# Reading an antibody interface on a DUF4304 protein

A glutamine on a helix was the landmark of this site, hydrogen bonded to the backbone of the antibody's heavy CDR3 loop, with a group of phenylalanines on the target's loops nearby. The target was a DUF4304 domain-containing protein from Bacteroidota, and the binder was an antibody Fv.

Target sequence: MAKCDPITYEGVTRQIFEGLKQELEAKGFSVPGPSGIISGPFSIQVEYDWSEGNQTLYTRVVDKSFFVPCSQIHDQLSQALNKYIA

Starting design: VH: EVQLVQSGAEVKKPGASVKVSCKASGYSFTDYIIHWVRQAPGQGLEWIGGINPEEGSTKYRQKFQGRVTMTADTSTSTVYMELSSLRSEDTAVYYCARPYPPDFLISYKDSGSVWGQGTLVTVSS VL: DVQVTQSPSSLSASVGDRVTITCRSSQSDSRSSSAPAISWYLHKPGKAPQLLIYEGSKRASGVPDRFSGSGSGTDFTLTISSLQPEDFATYYCMQMGKSPSTFGQGTKVEIK

Here is the predicted structure of the unmutated complex.
Amino acid sequence: MAKCDPITYEGVTRQIFEGLKQELEAKGFSVPGPSGIISGPFSIQVEYDWSEGNQTLYTRVVDKSFFVPCSQIHDQLSQALNKYIA
Amino acid sequence: EVQLVQSGAEVKKPGASVKVSCKASGYSFTDYIIHWVRQAPGQGLEWIGGINPEEGSTKYRQKFQGRVTMTADTSTSTVYMELSSLRSEDTAVYYCARPYPPDFLISYKDSGSVWGQGTLVTVSS
Amino acid sequence: DVQVTQSPSSLSASVGDRVTITCRSSQSDSRSSSAPAISWYLHKPGKAPQLLIYEGSKRASGVPDRFSGSGSGTDFTLTISSLQPEDFATYYCMQMGKSPSTFGQGTKVEIK
């Protein structure tokens, strides 16, 4: 079903989530509200669900090109989130 | 220092098999797909398939399905491509390559693509 | 399968000329207008292919400024702004958005 193991990030405040959302949108991605599907190059699709109350961001890669290992997607997502965590 | 070093040239008869090795160094071996590409004399580049060393999963171009097997040995950071039932049109230079990672969320600094030096496989009677 | 078609198949040019090679993909990358899964390679006989451009327009490390890539959707272009003697080679576009990965048929650039 999922292409990669799900990852839940902790400490994802509204500022952090909105920062990530703005970066993704600037790169042409659609981020429809606090949950949905992010689509990217190499057929990457990431299911996500952000809980503001729990400050958690659930992610699950549901589709990707064979050419992109899960570790690359996870590393880039983690690095993007870490830009906003103090 | 990222390198892919391939095994030496091979001469084979029709119907035989060949196994080409590709040893990786200078990077985290399991974090990247290795793909195999060939070029026959007078022809363009042709993708054969690829392997994810972390999972051991493979994808092959349809025309090679059933004749090609790719494997990875994480303890030696080496991938192998074996092509069976060789014919004269399989004469080519075979390359292994590590593709660039995508910059889909951030600018990913390790964006280099690395190719092996190539392995000439000659199939002749 | 995604097909990529290059134009022209070959060309002759002089040192200093501006050279343009096009690549048309049979399918558009559905969600990434700024990072298409299109790359450009230079290939000389007896040498491994060399990456020039990745994600449609990004120059690989160590590649001279005279090489640039552009395009979006299904249409992509490699431009060499001032052709040099070492640029005599065959150029390939490649898509890596979907399996199987595919190369264009190549464009041979001859220096005259």

Every structure and outcome here was computed, and none was confirmed by experiment. Numbering runs sequentially along each chain. Antibody residues are labelled heavy or light, and the rest belong to the target.

In the starting model, heavy P102, F104 and L105 made the backbone hydrogen bonds to target Q76. Heavy F104 and L105 also reached hydrophobic residues around that helix. Heavy I33 lay across target F66, F67 and P69, while heavy W47, light M96 and light S101 gathered around target F67. Both chains met target F42.

## 1. Heavy N52V

Heavy N52V, in CDR-H2, left the modelled interface about the same and was not kept. Asparagine had only grazed target F66 and P69, whereas valine rested against F66. A nonpolar group suits an aromatic ring, but this added contact brought no clear benefit.

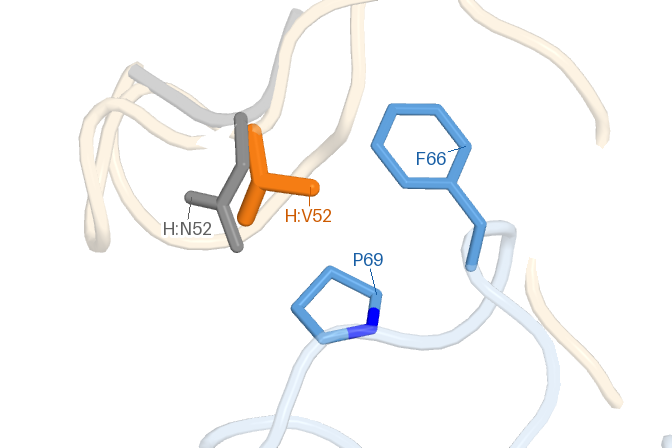
Heavy N52V is shown with the old side chain in gray, the new one in orange, and target F66 and P69 in blue. Dashes in these pictures mark polar contacts in a single prediction; some don't hold up in repeat predictions, and the text doesn't count them.

## 2. Heavy D103N and light A37Y

With heavy D103N in CDR-H3 and light A37Y in CDR-L1, the modelled interface held steady, and neither mutation was retained. The asparagine stayed marginally in touch with target Q76 but no longer with K27. The tyrosine extended alanine's contact with target F42 to P41. Meanwhile, heavy Y100 lost its packing against target F42 and light G97 its hydrogen bond to target S43, so gains and losses may have cancelled.

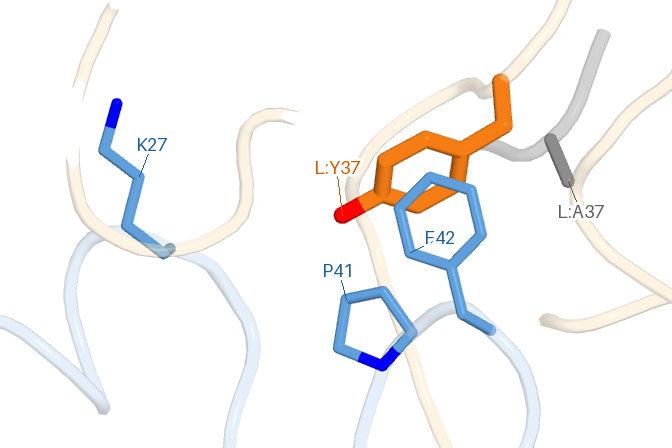
Light A37Y is shown with target K27, P41 and F42.

## 3. Heavy D103E

Heavy D103E improved the modelled interface, giving a new best design so far. Glutamate keeps aspartate's charge on a longer side chain, yet both only brushed target K27 and Q76. Light G97 also lost its backbone hydrogen bond to target S43. The contacts did not explain the gain.

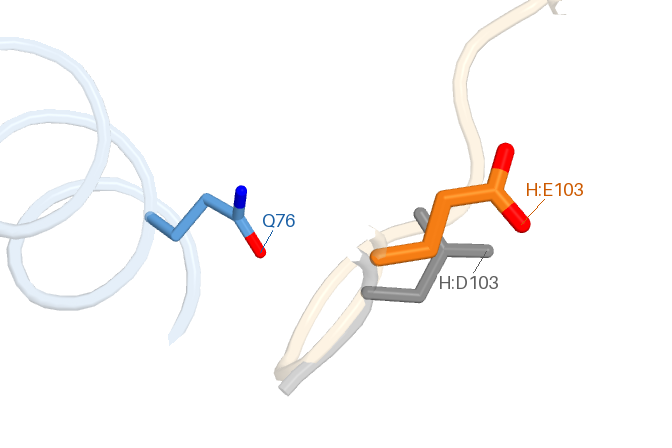
Heavy D103E appears beside target Q76.

## 4. Light G97I

The modelled interface changed little with light G97I, in CDR-L3, so glycine stayed. It had skimmed target S43 and S65, while isoleucine found no lasting partner. Elsewhere, heavy F104 gained contact with target F42, and heavy W47 lost its packing against target F67. Extra hydrophobic bulk probably offers little when it has nothing to cover.

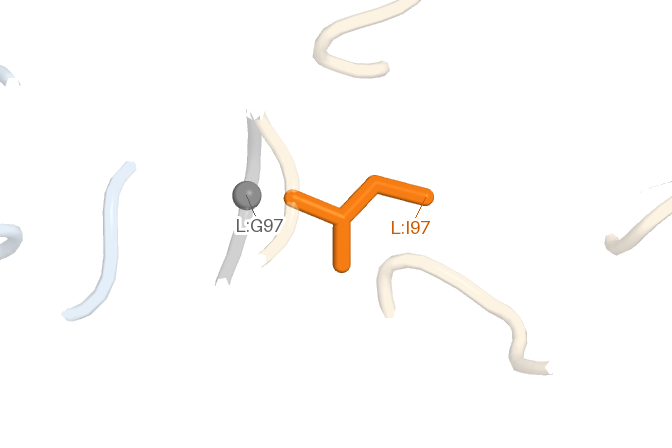
Light G97I is shown with no target residue close enough to draw.

## 5. Light S101N

Light S101N, also in CDR-L3, made the modelled interface deteriorate and was dropped. Serine and asparagine both sat against target F67, so the contacts gave no clear reason for the decline.

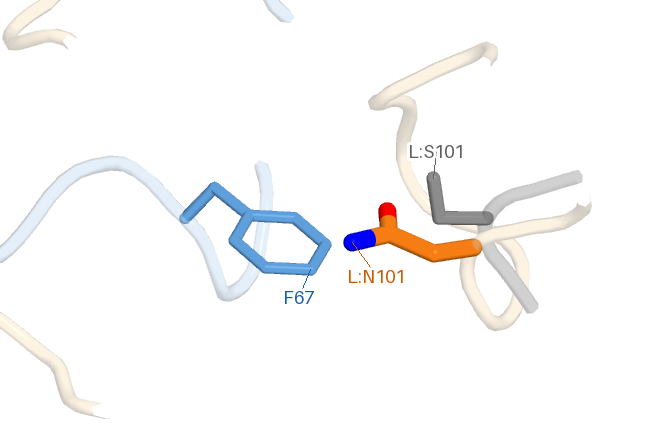
Light S101N is drawn next to target F67.

## 6. Heavy H35W and light M96Q

When heavy H35W in CDR-H1 was paired with light M96Q in CDR-L3, the modelled interface deteriorated, and the variant was discarded. Histidine had lacked a stable target contact, and tryptophan only just reached F67. Glutamine kept methionine's contact with that ring, while target V68 passed from heavy P102 to heavy F104. A polar amide against phenylalanine may have been costly, or the tryptophan may have crowded its neighbors, but neither was tested alone.

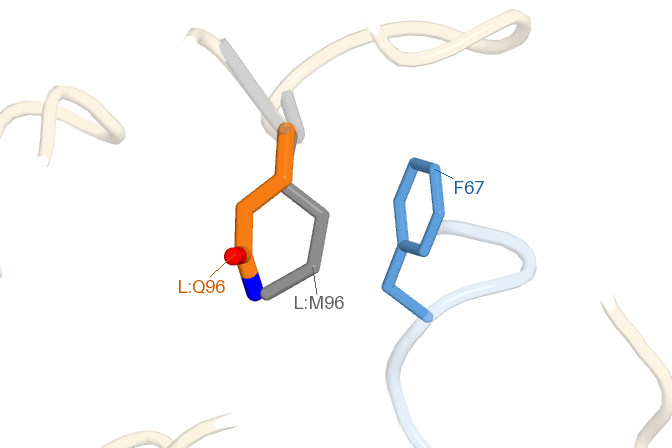
Light M96Q is shown with target F67.

## 7. Light S32T and light S101I

Light S32T and light S101I together caused the modelled interface to deteriorate, so both serines remained. In CDR-L1, threonine gave up serine's contact with target G28. In CDR-L3, isoleucine still met target F67. Heavy F104 picked up target F42 and V68, but heavy I106 lost a backbone hydrogen bond to target Q76. The losses plausibly outweighed the gains, though neither mutation could be singled out.

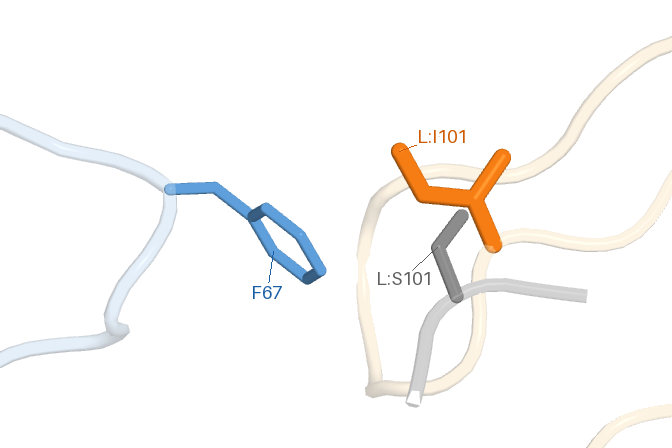
Light S101I appears with target F67.

## 8. Light P36Y and light P100T

The modelled interface improved with light P36Y in CDR-L1 and light P100T in CDR-L3, and both were carried forward. Neither proline had touched the target consistently. Tyrosine now lay against target P41 and F42, and threonine grazed F67.

Other contacts shifted too. Heavy N52 met target F66, light G97 formed a backbone hydrogen bond to target S65, and light K98 reached target S43, while light S101 eased away from target F67. An aromatic ring is a natural partner for proline and phenylalanine, and removing prolines may also have let the loops settle differently. The credit belonged to the pair.

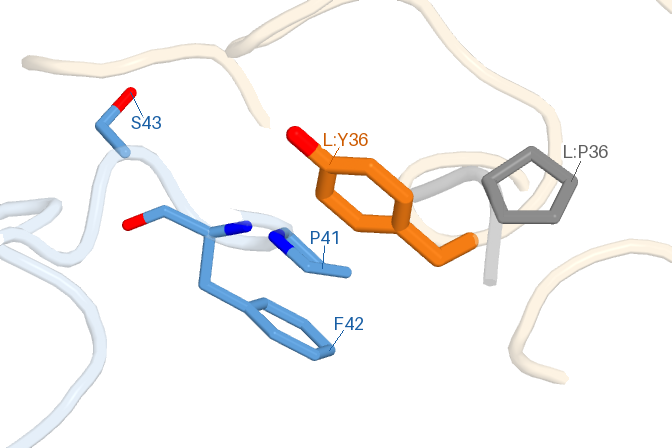
Light P36Y is shown with target P41, F42 and S43.

## 9. Light S101M

Light S101M made no appreciable difference to the modelled interface and was set aside. Methionine restored close packing against target F67, which serine now only brushed. Filling that space was apparently not enough to help.

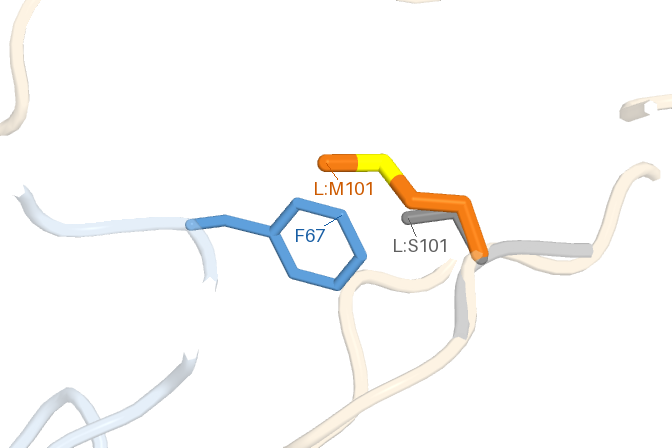
Light S101M is drawn beside target F67.

## 10. Heavy I33D

After heavy I33D, in CDR-H1, the modelled interface deteriorated, and isoleucine was retained. It had packed across target F66, F67 and P69, all of which aspartate scarcely reached. The likely cost was the loss of hydrophobic cover, compounded by a charge placed beside a nonpolar patch.

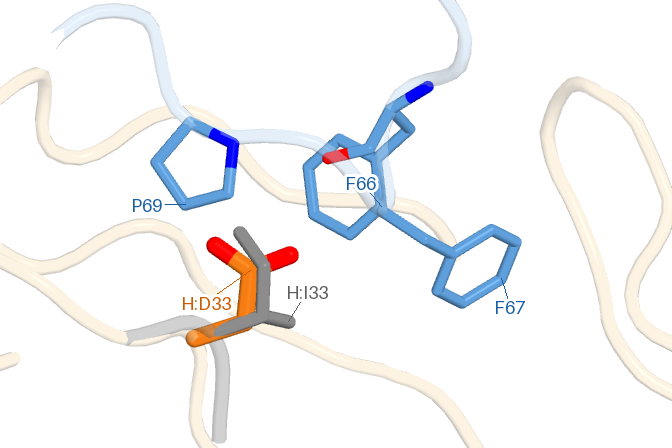
Heavy I33D is shown with target F66, F67 and P69.

## 11. Heavy Y32L

Heavy Y32L, next door in CDR-H1, left the modelled interface essentially unchanged and was not adopted. Tyrosine had lightly touched target P69 and Q72. Leucine pressed closer to Q72, but heavy D31 lost its hydrogen bonds to target S71 and Q72, suggesting an even trade of polar contacts for packing.

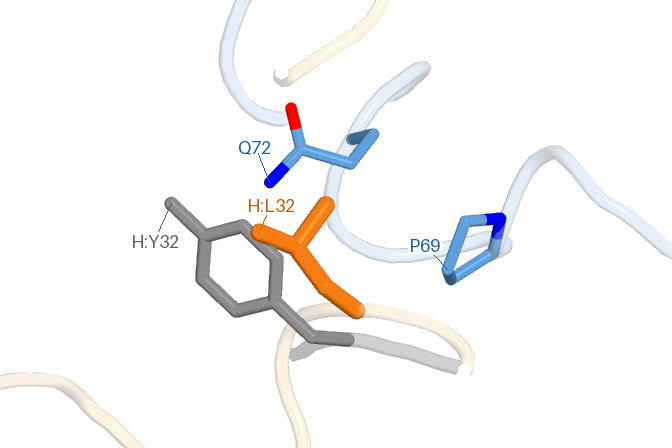
Heavy Y32L appears with target P69 and Q72.

## 12. Light S101D

With light S101D, the modelled interface stayed level, and serine again remained. Aspartate lay against target F67 more closely than serine had. Since a charge was tolerated here, polarity alone could hardly explain the earlier setback with asparagine. The intervening proline replacements may have made this position more forgiving.

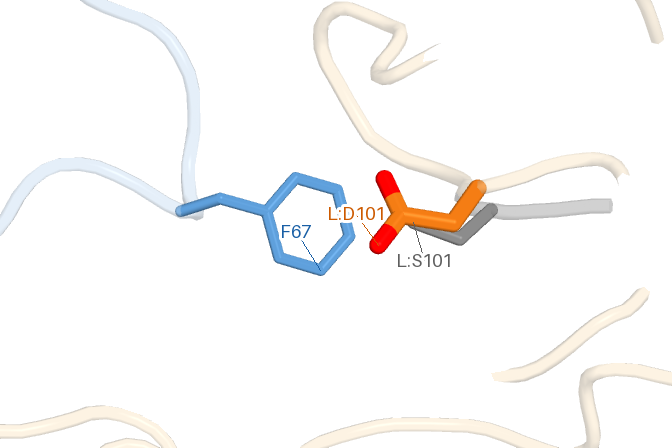
Light S101D is shown next to target F67.

## 13. Light T100Y

Light T100Y had little effect on the modelled interface and was not kept. Tyrosine, like threonine, only skirted target F67, so the larger ring added no real packing.

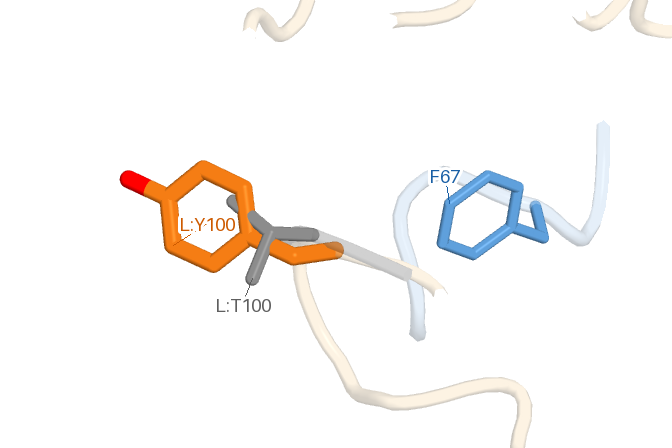
Light T100Y is drawn with target F67.

## 14. Heavy F104I

Heavy F104I, in CDR-H3, improved the modelled interface and joined the best design so far. Isoleucine kept phenylalanine's contacts with target F29, F42, I44, I73 and Q76, along with the backbone hydrogen bond to Q76, but gave up V68. Heavy P102 gained packing against target Q72. The smaller, branched side chain may have fitted this hydrophobic pocket more comfortably, letting the loop settle against the helix.

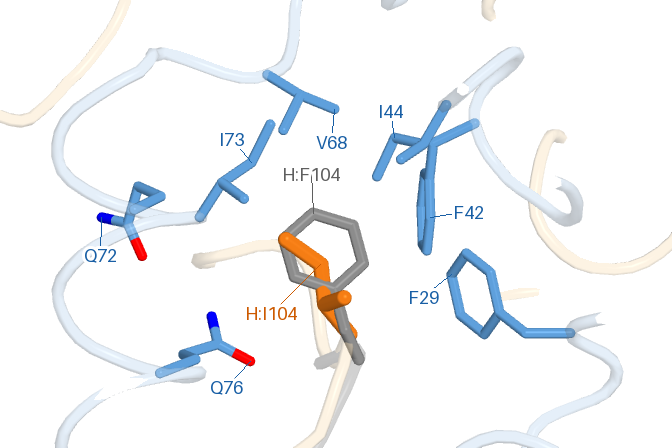
Heavy F104I is shown among target F29, F42, I44, V68, Q72, I73 and Q76.

## 15. Heavy S57L

The modelled interface was much the same with heavy S57L, in CDR-H2, which was left out. Leucine turned serine's glancing contact with target F66 into packing, but heavy N52 lost its own hold on that ring, so one contact may simply have replaced another. Light K58 also came near the similarly charged target K27.

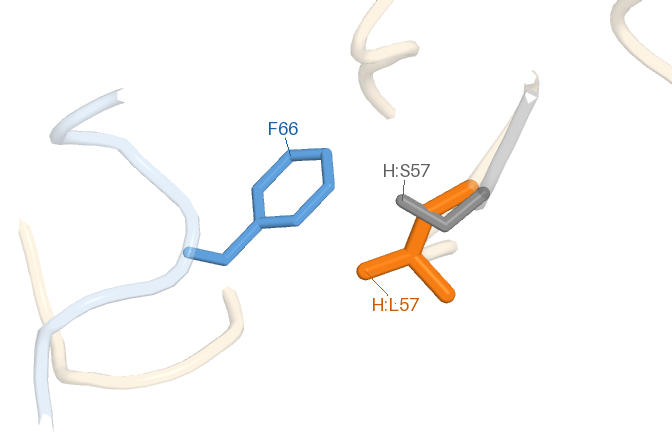
Heavy S57L appears beside target F66.

## 16. Light T100H

Light T100H brought no clear change to the modelled interface, and threonine stayed. Both side chains were at the fringe of target F67. Light K58 again approached target K27, without an evident net penalty.

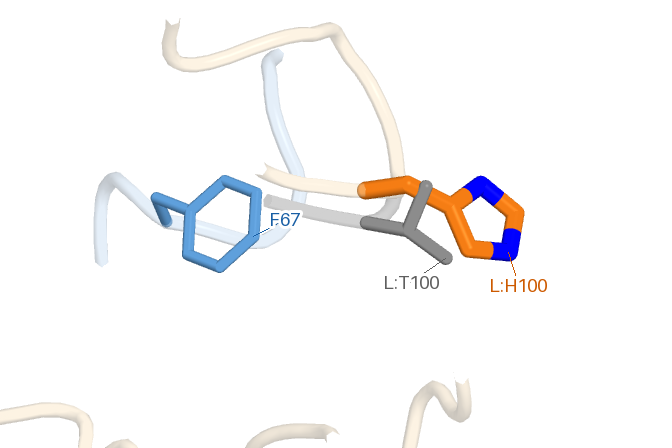
Light T100H is shown with target F67.

## 17. Light T100L

Light T100L left the modelled interface about where it was and was not carried forward. Leucine touched target F67 as faintly as threonine had. Polar, aromatic and aliphatic replacements for the original proline thus fared alike, suggesting that the choice among them mattered little.

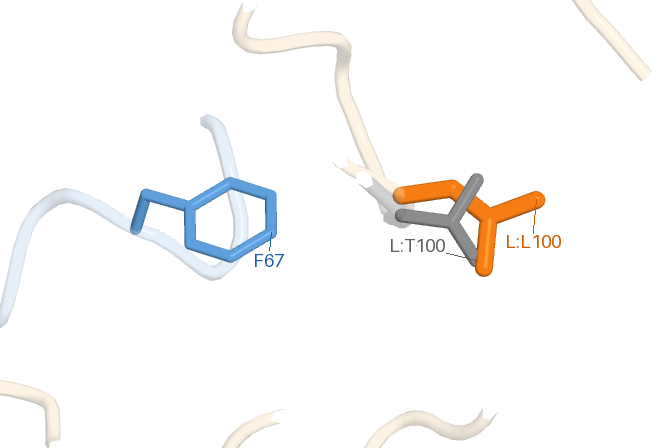
Light T100L is drawn near target F67.

## The final design

The best design overall came from variant 14 and carried heavy D103E, heavy F104I, light P36Y and light P100T. Its modelled interface was greatly improved over the start and was predicted with confidence.

Final design: VH: EVQLVQSGAEVKKPGASVKVSCKASGYSFTDYIIHWVRQAPGQGLEWIGGINPEEGSTKYRQKFQGRVTMTADTSTSTVYMELSSLRSEDTAVYYCARPYPPEILISYKDSGSVWGQGTLVTVSS VL: DVQVTQSPSSLSASVGDRVTITCRSSQSDSRSSSAYAISWYLHKPGKAPQLLIYEGSKRASGVPDRFSGSGSGTDFTLTISSLQPEDFATYYCMQMGKSTSTFGQGTKVEIK

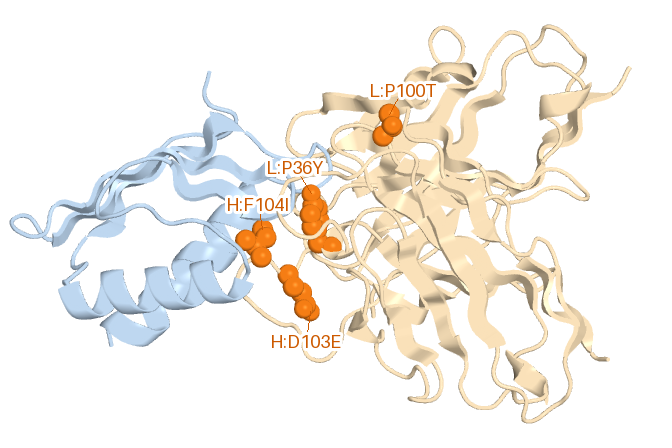
The whole final complex is shown with the target in pale blue, the binder in pale orange, and side chains that differ from the start as orange spheres.

## What this target wanted from a binder

The predictions favored a CDR-H3 whose backbone hydrogen bonded to target Q76, through heavy P102, I104, L105 and I106, while its nonpolar side chains covered the surrounding surface. Isoleucine was preferred to phenylalanine at heavy 104, in the pocket lined by target F29, F42, I44 and I73. Glutamate was preferred to aspartate at heavy 103, for reasons the contacts left open.

On the target's loops, the predictions favored hydrophobic cover: heavy I33 across target F66, F67 and P69, with heavy W47 and light M96 beside F67. They also favored light Y36 against target P41 and F42, introduced together with light T100. At the polar edge of the final model, light K98 formed a salt bridge with target D63 and heavy D31 hydrogen bonded to target S71 and Q72, though neither position was varied.

The predictions argued against aspartate at heavy 33, against heavy H35W combined with light M96Q, and against light S32T combined with light S101I. Nothing tried at light 101 surpassed serine, and asparagine did worse. Extra bulk at heavy 57 or light 97 and 100 offered no predicted advantage.